Engineer: The target is a type II toxin-antitoxin system MqsR family toxin from Bacillales.

Target sequence: MPRIAEPREIIDFLTAVKHVAARPGGFDLIPRKETLNVLAEHGWGRSFPRTVVRSLTIRNYSHTDADRDRPGEIWVFGTRIQSVSFYIKLKLDRVDGRHMVRCLSFHPEREGMEPLRFPYQVP

Starting minibinder: MSEFERSLAQDVAYGYLVLGVSAEELEAIAEKYREDDPELYEFFTRILELAKAYKASGGDPADPDKVIQ

Folding the sequences together gives this model.
């Protein structure tokens, strides 16, 4: 069962991610088939997910999962792009002594996935 | 200053002022990066100061589109 992070943890994560993603080599789009297919379908370049990630806010936060195979956690965000809810999985990783943002998923929400939540959107 | 920094500071202010995160909690977040990633430490510190200034200038972190600068 995924956890819902406290606001201070989300501030920590997002502020770090948005800064690190601006660094040279700081953003790594993982080439999943579904992610690459959606980029091709829309004619979006591989830099488009970085642009979207740098615009995310606390209101876009959904939930946090443990990474079964490695240290660290997987952070899930949702946002609407062209009226479609996109499922975005992020991890703040460290490679060769440098922080790096991994974008593990960037594609439409689909059945069978842990549902997007938005616990900090205020009506 | 930059639109990116302003937007991020408004989002931090939302967490700070609307969702109840304390200034002490935010400062502790920044402090953990002091040795690990000093540039990130400095960035966090600046964003926190901008978030406080946003509140002081009459900004509304619950509706950032209402703010007139």
């Amino acid at each position: 069962m995924p956890r819902i992070a406290e606001p201070r943890e989300i501030i920590d994560f997002l502020t770090a991610v948005k800064h690190v993603a601006a660094r040279p080599g700081g953003f790594d789009l993982i080439p999943r088939k579904e992610t690459l297919n959606v980029l091709a379908e829309h004619g979006w370049g591989r830099s488009f997910p970085r642009t979207v990630v740098r615009s995310l806010t606390i209101r876009n936060y959904s939930h946090t999962d443990a990474d079964r195979d490695r240290p660290g956690e997987i952070w899930v965000f949702g946002t609407r792009i062209q009226s479609v809810s996109f499922y975005i999985k992020l991890k703040l990783d460290r490679v060769d002594g440098r922080h790096m943002v991994r974008c593990l998923s960037f594609h439409p929400e689909r059945e069978g996935m842990e549902p997007l939540r938005f616990p900090y959107q205020v009506p | 200053m930059s639109e990116f920094e302003r937007s991020l500071a408004q989002d931090v202010a939302y967490g700070y002022l609307v969702l109840g995160v304390s200034a002490e909690e935010l400062e502790a977040i920044a402090e953990k990066y002091r040795e690990d990633d000093p540039e990130l430490y400095e960035f966090f510190t600046r964003i926190l100061e901008l978030a406080k200034a946003y509140k002081a200038s009459g900004g509304d972190p619950a509706d950032p589109d209402k703010v007139i600068q």

Analyst: The structures and binding effects discussed here all come from computation rather than measurement.

Engineer: Round 1 changes the binder's glutamine 10 to glutamate and isoleucine 29 to methionine. Gln10 has no steady contact, while Ile29 rests against target Arg8 and Asp12. Does the pair give better affinity than the starting design has?

Analyst: Yes, better predicted affinity, so this becomes the template, the design that the next substitutions build on. Met29 keeps the same partners and Glu10 makes no lasting contact. Binder Leu19 and Leu26 gain packing on target Ile58 and Arg8, respectively, which may help, but neither substitution can be credited alone.

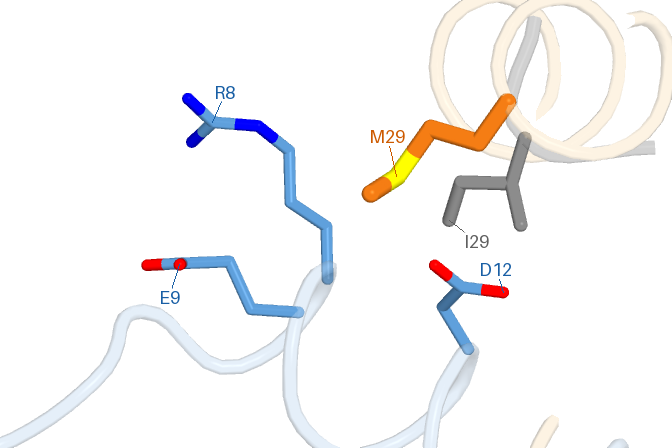
Isoleucine 29 to methionine near target Arg8, Glu9 and Asp12, with the old side chain gray, the new one orange and target residues blue. Dashes in these pictures mark polar contacts in a single prediction; the text counts only contacts that most of the models share.

Engineer: What's the likely effect of serine 2 to alanine in round 2? Ser2 sits ahead of the first helix, with no steady hold on the target.

Analyst: Likely a large loss in binding, so Ser2 stays. Ala2 makes no steady contact either, and local contacts don't explain the drop. Serine can cap the start of a helix, so the cost may lie in the binder's own fold.

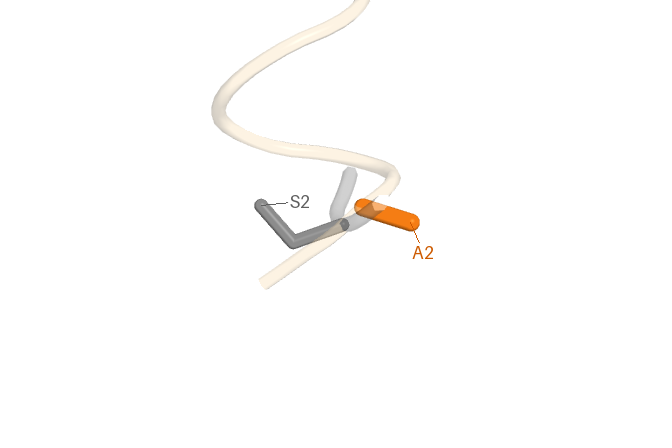
Serine 2 to alanine, with no target residue near enough to draw.

Engineer: Round 3 changes aspartate 11 to serine and aspartate 37 to leucine. Asp11 touches target Thr57 and hydrogen-bonds to the Ile58 backbone; Asp37 engages target Arg23 and His99. If these were the only differences from the template, would binding remain the same?

Analyst: Yes, it is predicted to stay about the same, and the template stands. Ser11 preserves the backbone hydrogen bond, while Leu37 trades a salt bridge for packing on target His19. Binder Ser7 also gains hydrogen bonds, so gains and losses may cancel.

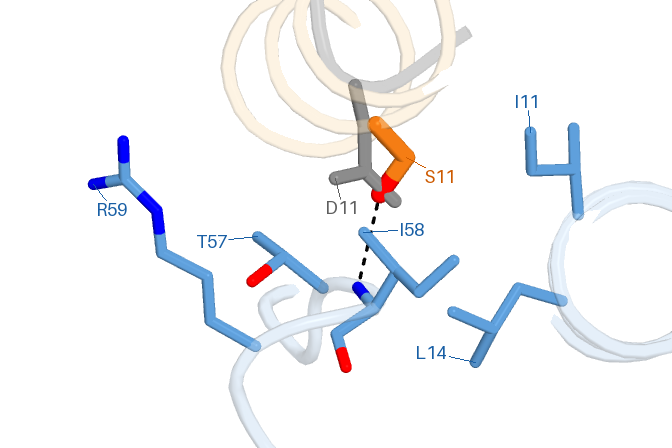
Aspartate 11 to serine beside target Thr57, Ile58 and Arg59.

Engineer: Round 4 changes tyrosine 14 to tryptophan and glycine 15 to valine, both in the first helix. Tyr14 lies against target Ile58, Arg59 and Val122 and hydrogen-bonds to the Tyr120 backbone; Gly15 grazes target Ile11. Would this variant outcompete the template?

Analyst: No, it is predicted to lose badly. Val15 reaches target Ile11 and Ile58, but Trp14 keeps only Val122, and binder Leu19 and Leu26 lose packing. The combined bulk may push the surfaces apart.

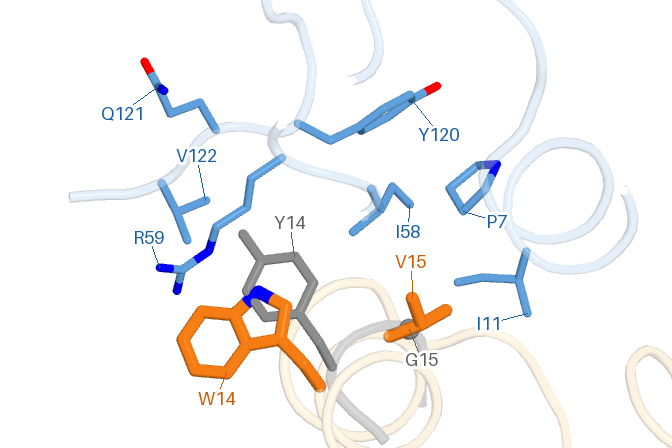
Tyrosine 14 to tryptophan and glycine 15 to valine among target Ile11, Ile58, Tyr120 and Val122.

Engineer: Round 5 changes only tyrosine 14 to aspartate, replacing that same ring and hydroxyl. Does it give better affinity than the template has?

Analyst: No, poorer predicted affinity. Asp14 forms a salt bridge with target Arg59 but gives up the ring's packing and the backbone hydrogen bond. A charge pair apparently cannot replace tyrosine's fit, so Tyr14 remains.

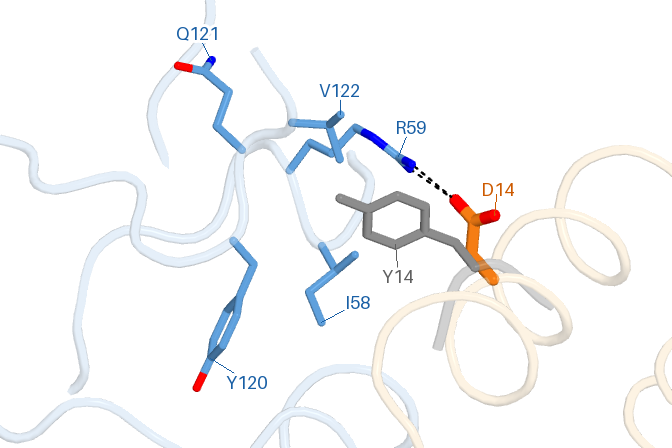
Tyrosine 14 to aspartate near target Ile58, Arg59, Tyr120 and Val122.

Engineer: In round 6, what's the likely effect of phenylalanine 4 to leucine with glutamate 25 to asparagine? Phe4 leans on target Lys18 and Arg54, and Glu25, in the second helix, on target Arg8.

Analyst: Likely no real change in binding, and neither is kept. Leu4 holds only Lys18, and Asn25 hardly reaches Arg8. Those contacts may be minor, or offset by a new hydrogen bond from binder Ser7 to Lys18.

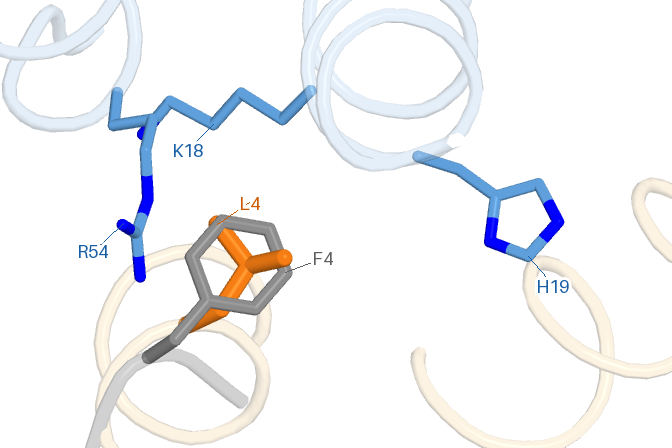
Phenylalanine 4 to leucine near target Lys18, His19 and Arg54.

Engineer: Round 7 changes leucine 19 to alanine and methionine 29 to valine. Leu19 nestles against target Pro7, Ile58 and Tyr120; Met29 meets target Arg8 and Asp12. With only these differences, would binding remain the same?

Analyst: No, it is expected to decrease sharply, so both are dropped. Val29 keeps its partners, but Ala19 reaches only Pro7. Uncovering that hydrophobic patch is a plausible cause, though the pair leaves the blame uncertain.

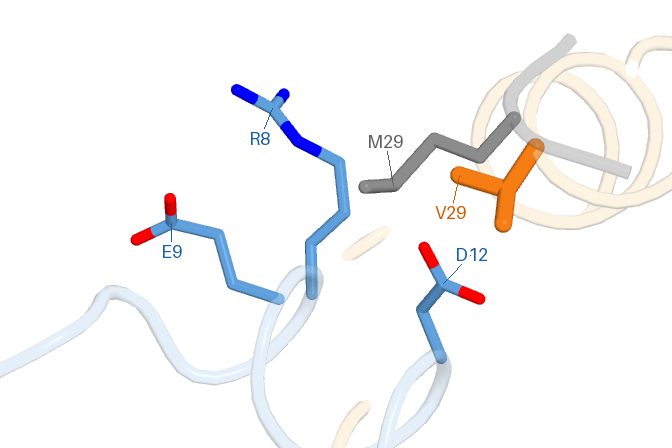
Methionine 29 to valine beside target Arg8, Glu9 and Asp12.

Engineer: Round 8 changes tyrosine 33 to histidine and leucine 40 to valine. Tyr33 hydrogen-bonds to target Asp12 and touches His99; Leu40, in the third helix, contacts target Ala16 and His19. Would this variant outcompete the template?

Analyst: Plausibly not; they look evenly matched in the predictions, and the template holds. His33 settles on target Thr15 and Val40 retains His19. Binder Ser7 gains hydrogen bonds while Val21 loses packing, suggesting an even trade.

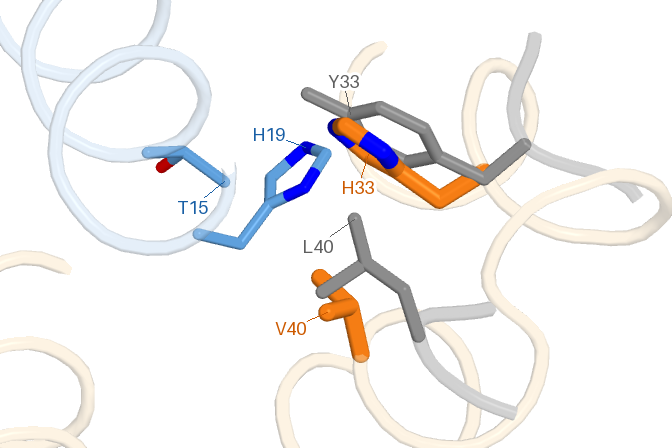
Leucine 40 to valine and tyrosine 33 to histidine near target Thr15 and His19, with the old binder laid onto the new pose.

Engineer: Round 9 changes aspartate 36 to leucine. Asp36, late in the second helix, forms a salt bridge with target Arg94. Does this give better affinity than the template has?

Analyst: No, much poorer predicted affinity, so Asp36 stays. Leu36 still touches Arg94 and makes a backbone hydrogen bond to it, but the charge pairing is gone, and binder Glu39 lets go of target His19. This polar edge probably suits a carboxylate better than a hydrocarbon.

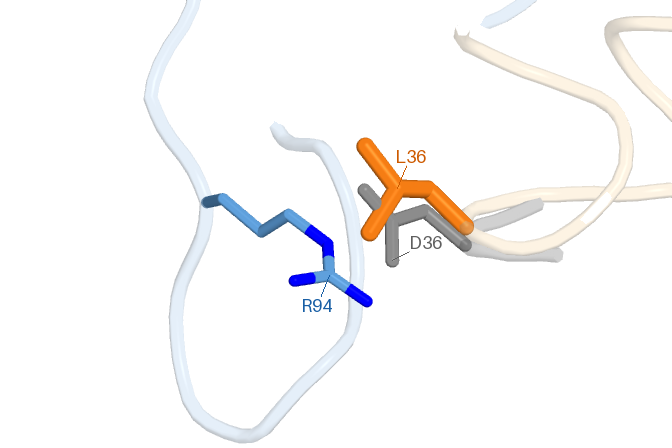
Aspartate 36 to leucine beside target Arg94.

Engineer: What's the likely effect of leucine 40 to isoleucine in round 10? Leu40 still sits against target Ala16 and His19.

Analyst: Likely a gain in binding, and this becomes the template. Ile40 touches only His19, but the pose shifts. Binder Ser7 gains hydrogen bonds to target Lys18 and the Arg54 backbone, while binder Tyr33 loses its bond to target Asp12. Isoleucine's shape may seat the whole binder better. Similar Ser7 bonds came with no predicted gain earlier, so they are unlikely to explain everything.

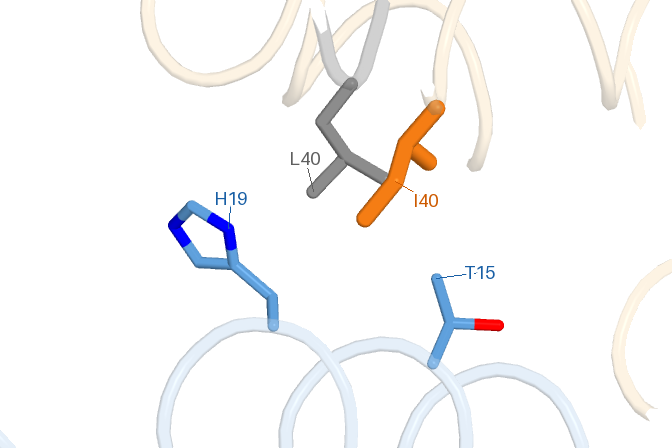
Leucine 40 to isoleucine near target Thr15 and His19, with the old binder laid onto the new pose.

Engineer: Round 11 changes glutamate 25 to aspartate and aspartate 36 to proline. Glu25 now forms a salt bridge with target Arg8, while Asp36 only brushes target His19. With just these differences, would binding remain the same?

Analyst: No, it is predicted to fall steeply, and both are discarded. The shorter Asp25 touches Arg8 without the salt bridge, and Pro36 skims target Arg94 and Gly97. Proline may also distort the helix end, but the effects can't be separated.

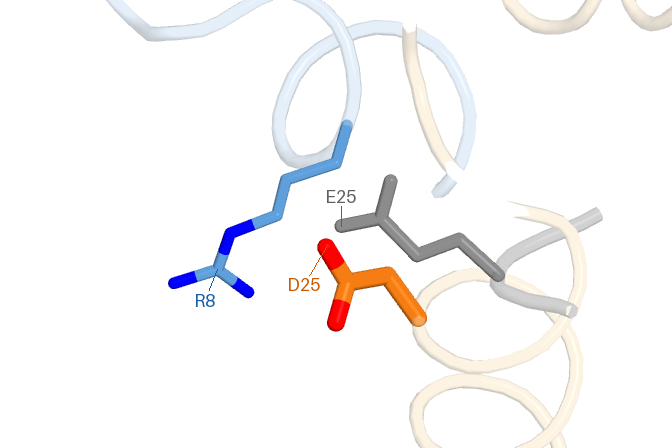
Glutamate 25 to aspartate beside target Arg8.

Engineer: Round 12 changes serine 7 to leucine and leucine 26 to valine. Ser7 hydrogen-bonds to target Lys18 and Arg54 and touches Ser55; Leu26 covers target Ile11. Would this variant outcompete the template?

Analyst: No, it is expected to lose by a wide margin. Leu7 lies on target Ser55 and Thr57 without the hydrogen bonds, and Val26 has no steady contact. Binder Phe4 and Glu10 lose packing too. Crowding at position 7, a gap at 26, or both could be responsible.

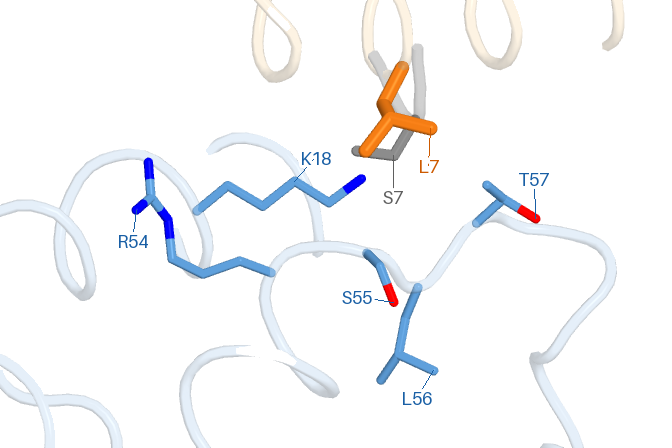
Serine 7 to leucine among target Lys18, Arg54, Ser55 and Thr57.

Engineer: Round 13 changes methionine 29 to arginine. Met29 now spans target Arg8, Ile11 and Asp12. Does this give better affinity than the template has?

Analyst: No, far poorer predicted affinity, so it isn't kept. Arg29 forms a salt bridge with Asp12, but loses Ile11 and puts positive charge next to Arg8. Repulsion and lost hydrophobic contact probably outweigh the new pairing.

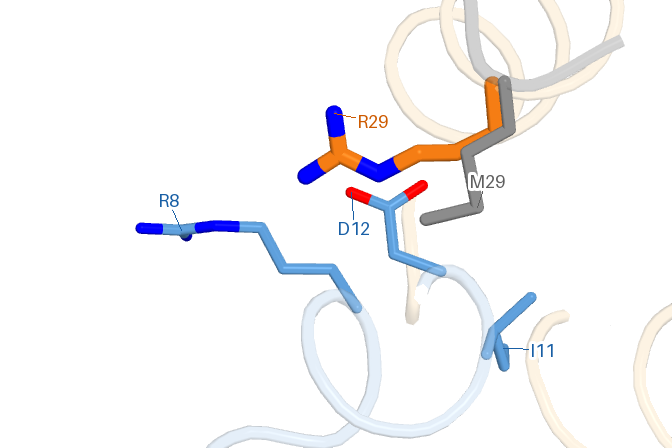
Methionine 29 to arginine beside target Arg8, Ile11 and Asp12.

Engineer: In round 14, what's the likely effect of methionine 29 to isoleucine with tyrosine 33 to methionine? Met29 has those same partners, and Tyr33 now rests on target Thr15 and His19 and hydrogen-bonds to the Ala16 backbone.

Analyst: Likely a gain in binding, making this the template. Ile29 contacts target Ile11, Asp12 and Thr15, while Met33 keeps Thr15 and His19 without the hydrogen bond. Binder Phe44 gains packing on Ile11 and Thr15. Together the substitutions seem to fit nonpolar side chains more snugly along this target helix.

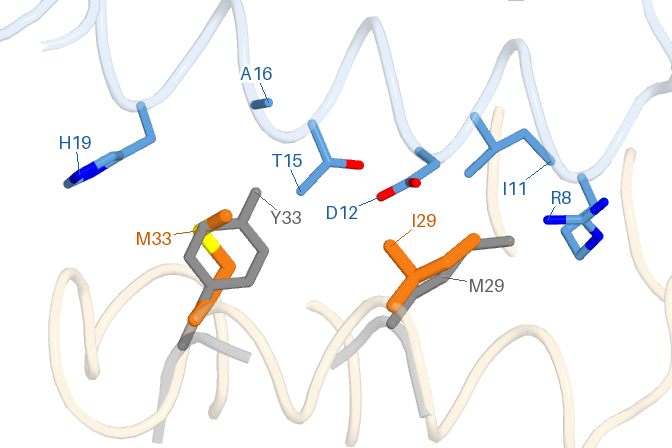
Methionine 29 to isoleucine and tyrosine 33 to methionine along target Ile11, Asp12, Thr15 and His19.

Engineer: Round 15 changes glutamate 3 to proline and serine 7 to alanine. Glu3 scarcely meets target Ser55; Ser7 touches it and hydrogen-bonds to target Lys18 and Arg54. With only these differences, would binding remain the same?

Analyst: Yes, modelled binding stays about the same, and the template is unchanged. Pro3 remains marginal, and Ala7 keeps Ser55 but loses the hydrogen bonds. That suggests small size matters more at position 7 than the hydroxyl does.

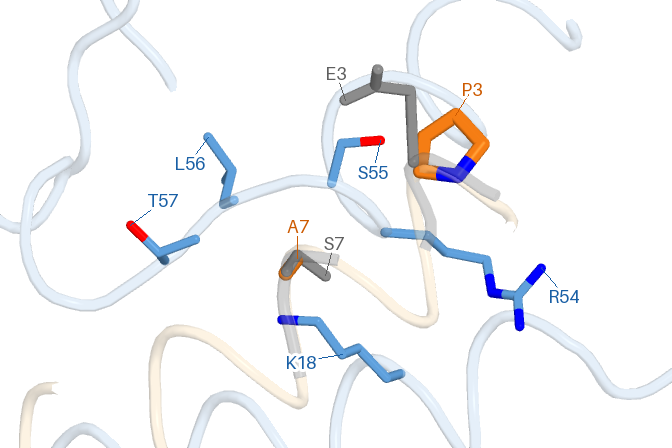
Serine 7 to alanine and glutamate 3 to proline near target Lys18, Arg54 and Ser55.

Engineer: Round 16 changes phenylalanine 4 to glutamine and leucine 8 to valine. Both old residues lean on target Lys18, and Phe4 also on Arg54. Would this variant outcompete the template?

Analyst: Plausibly not; they are predicted to be evenly matched, so the template stays. Gln4 keeps Lys18 and hydrogen-bonds to Arg54, while Val8 only grazes Lys18. These long, flexible target side chains can probably accommodate varied partners.

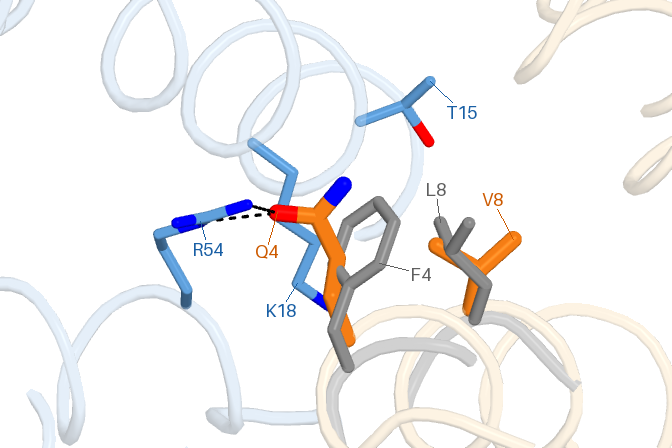
Phenylalanine 4 to glutamine and leucine 8 to valine near target Thr15, Lys18 and Arg54.

Engineer: Round 17 changes glutamate 10 to isoleucine and aspartate 11 to proline. Glu10 now hydrogen-bonds to target Thr57 and pairs with Arg59; Asp11 pairs with target Lys18 and hydrogen-bonds to the Ile58 backbone. Does this give better affinity than the template has?

Analyst: No, poorer predicted affinity, and both acids stay. Ile10 touches Thr57, and Pro11 retains packing on target Ile11, Thr57 and Ile58, but their salt bridges and hydrogen bonds vanish. That probably contributes, as may proline's strain within a helix.

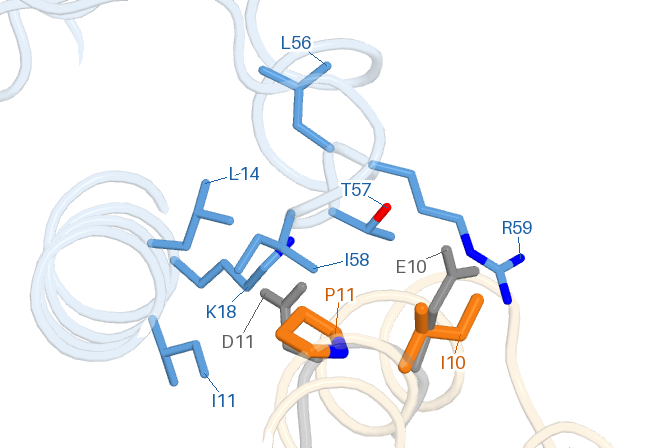
Aspartate 11 to proline and glutamate 10 to isoleucine near target Lys18, Thr57, Ile58 and Arg59.

Engineer: What's the likely effect of phenylalanine 4 to tyrosine in round 18? Phe4 still lies against target Lys18 and Arg54.

Analyst: Likely no real change in binding, so Phe4 remains. Tyr4 has the same partners, and its hydroxyl appears to add nothing.

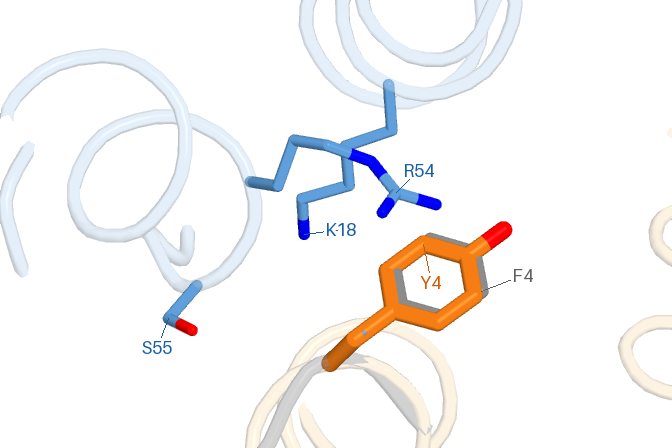
Phenylalanine 4 to tyrosine beside target Lys18, Arg54 and Ser55.

Engineer: Which design is best overall?

Analyst: The round 14 template, which has a confidently modelled interface and is predicted to bind far better than the start. It carries glutamine 10 to glutamate, tyrosine 33 to methionine and leucine 40 to isoleucine, with position 29 back at isoleucine.

Final sequence: MSEFERSLAEDVAYGYLVLGVSAEELEAIAEKMREDDPEIYEFFTRILELAKAYKASGGDPADPDKVIQ

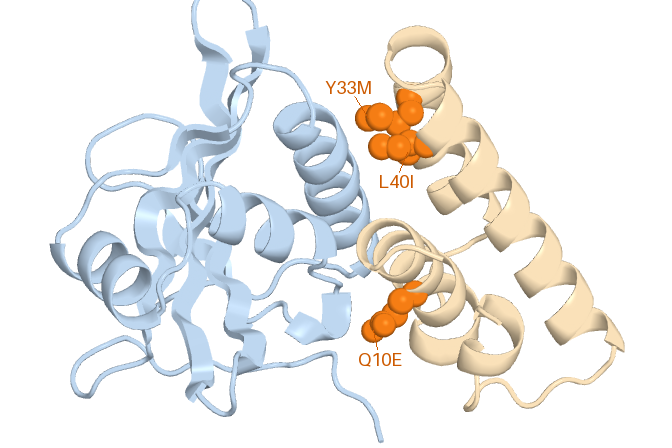
The final complex, with the target pale blue, the binder pale orange and side chains that differ from the start as orange spheres.

Engineer: So what does this target want from a binder?

Analyst: The predictions favor nonpolar side chains along target Ile11, Thr15 and His19, supplied by binder Leu26, Ile29, Met33, Ile40 and Phe44. They favor Tyr14, whose ring packs on target Ile58 and Arg59 while it hydrogen-bonds to the Tyr120 and Val122 backbone, and Leu19 over target Pro7, Ile58 and Tyr120. Around these, binder Glu10, Asp11 and Glu25 meet target Arg59, Lys18 and Arg8, respectively, though some variants lacking Asp11 or Glu25 hold level. Position 4 is tolerant, and position 7 seems best kept small.

They disfavor positive charge at position 29 and replacing Ser2, Tyr14 or Asp36. On the weaker evidence of paired substitutions, they also disfavor bulk at 15, shorter side chains at 19 or 26, and proline at 11 or 36.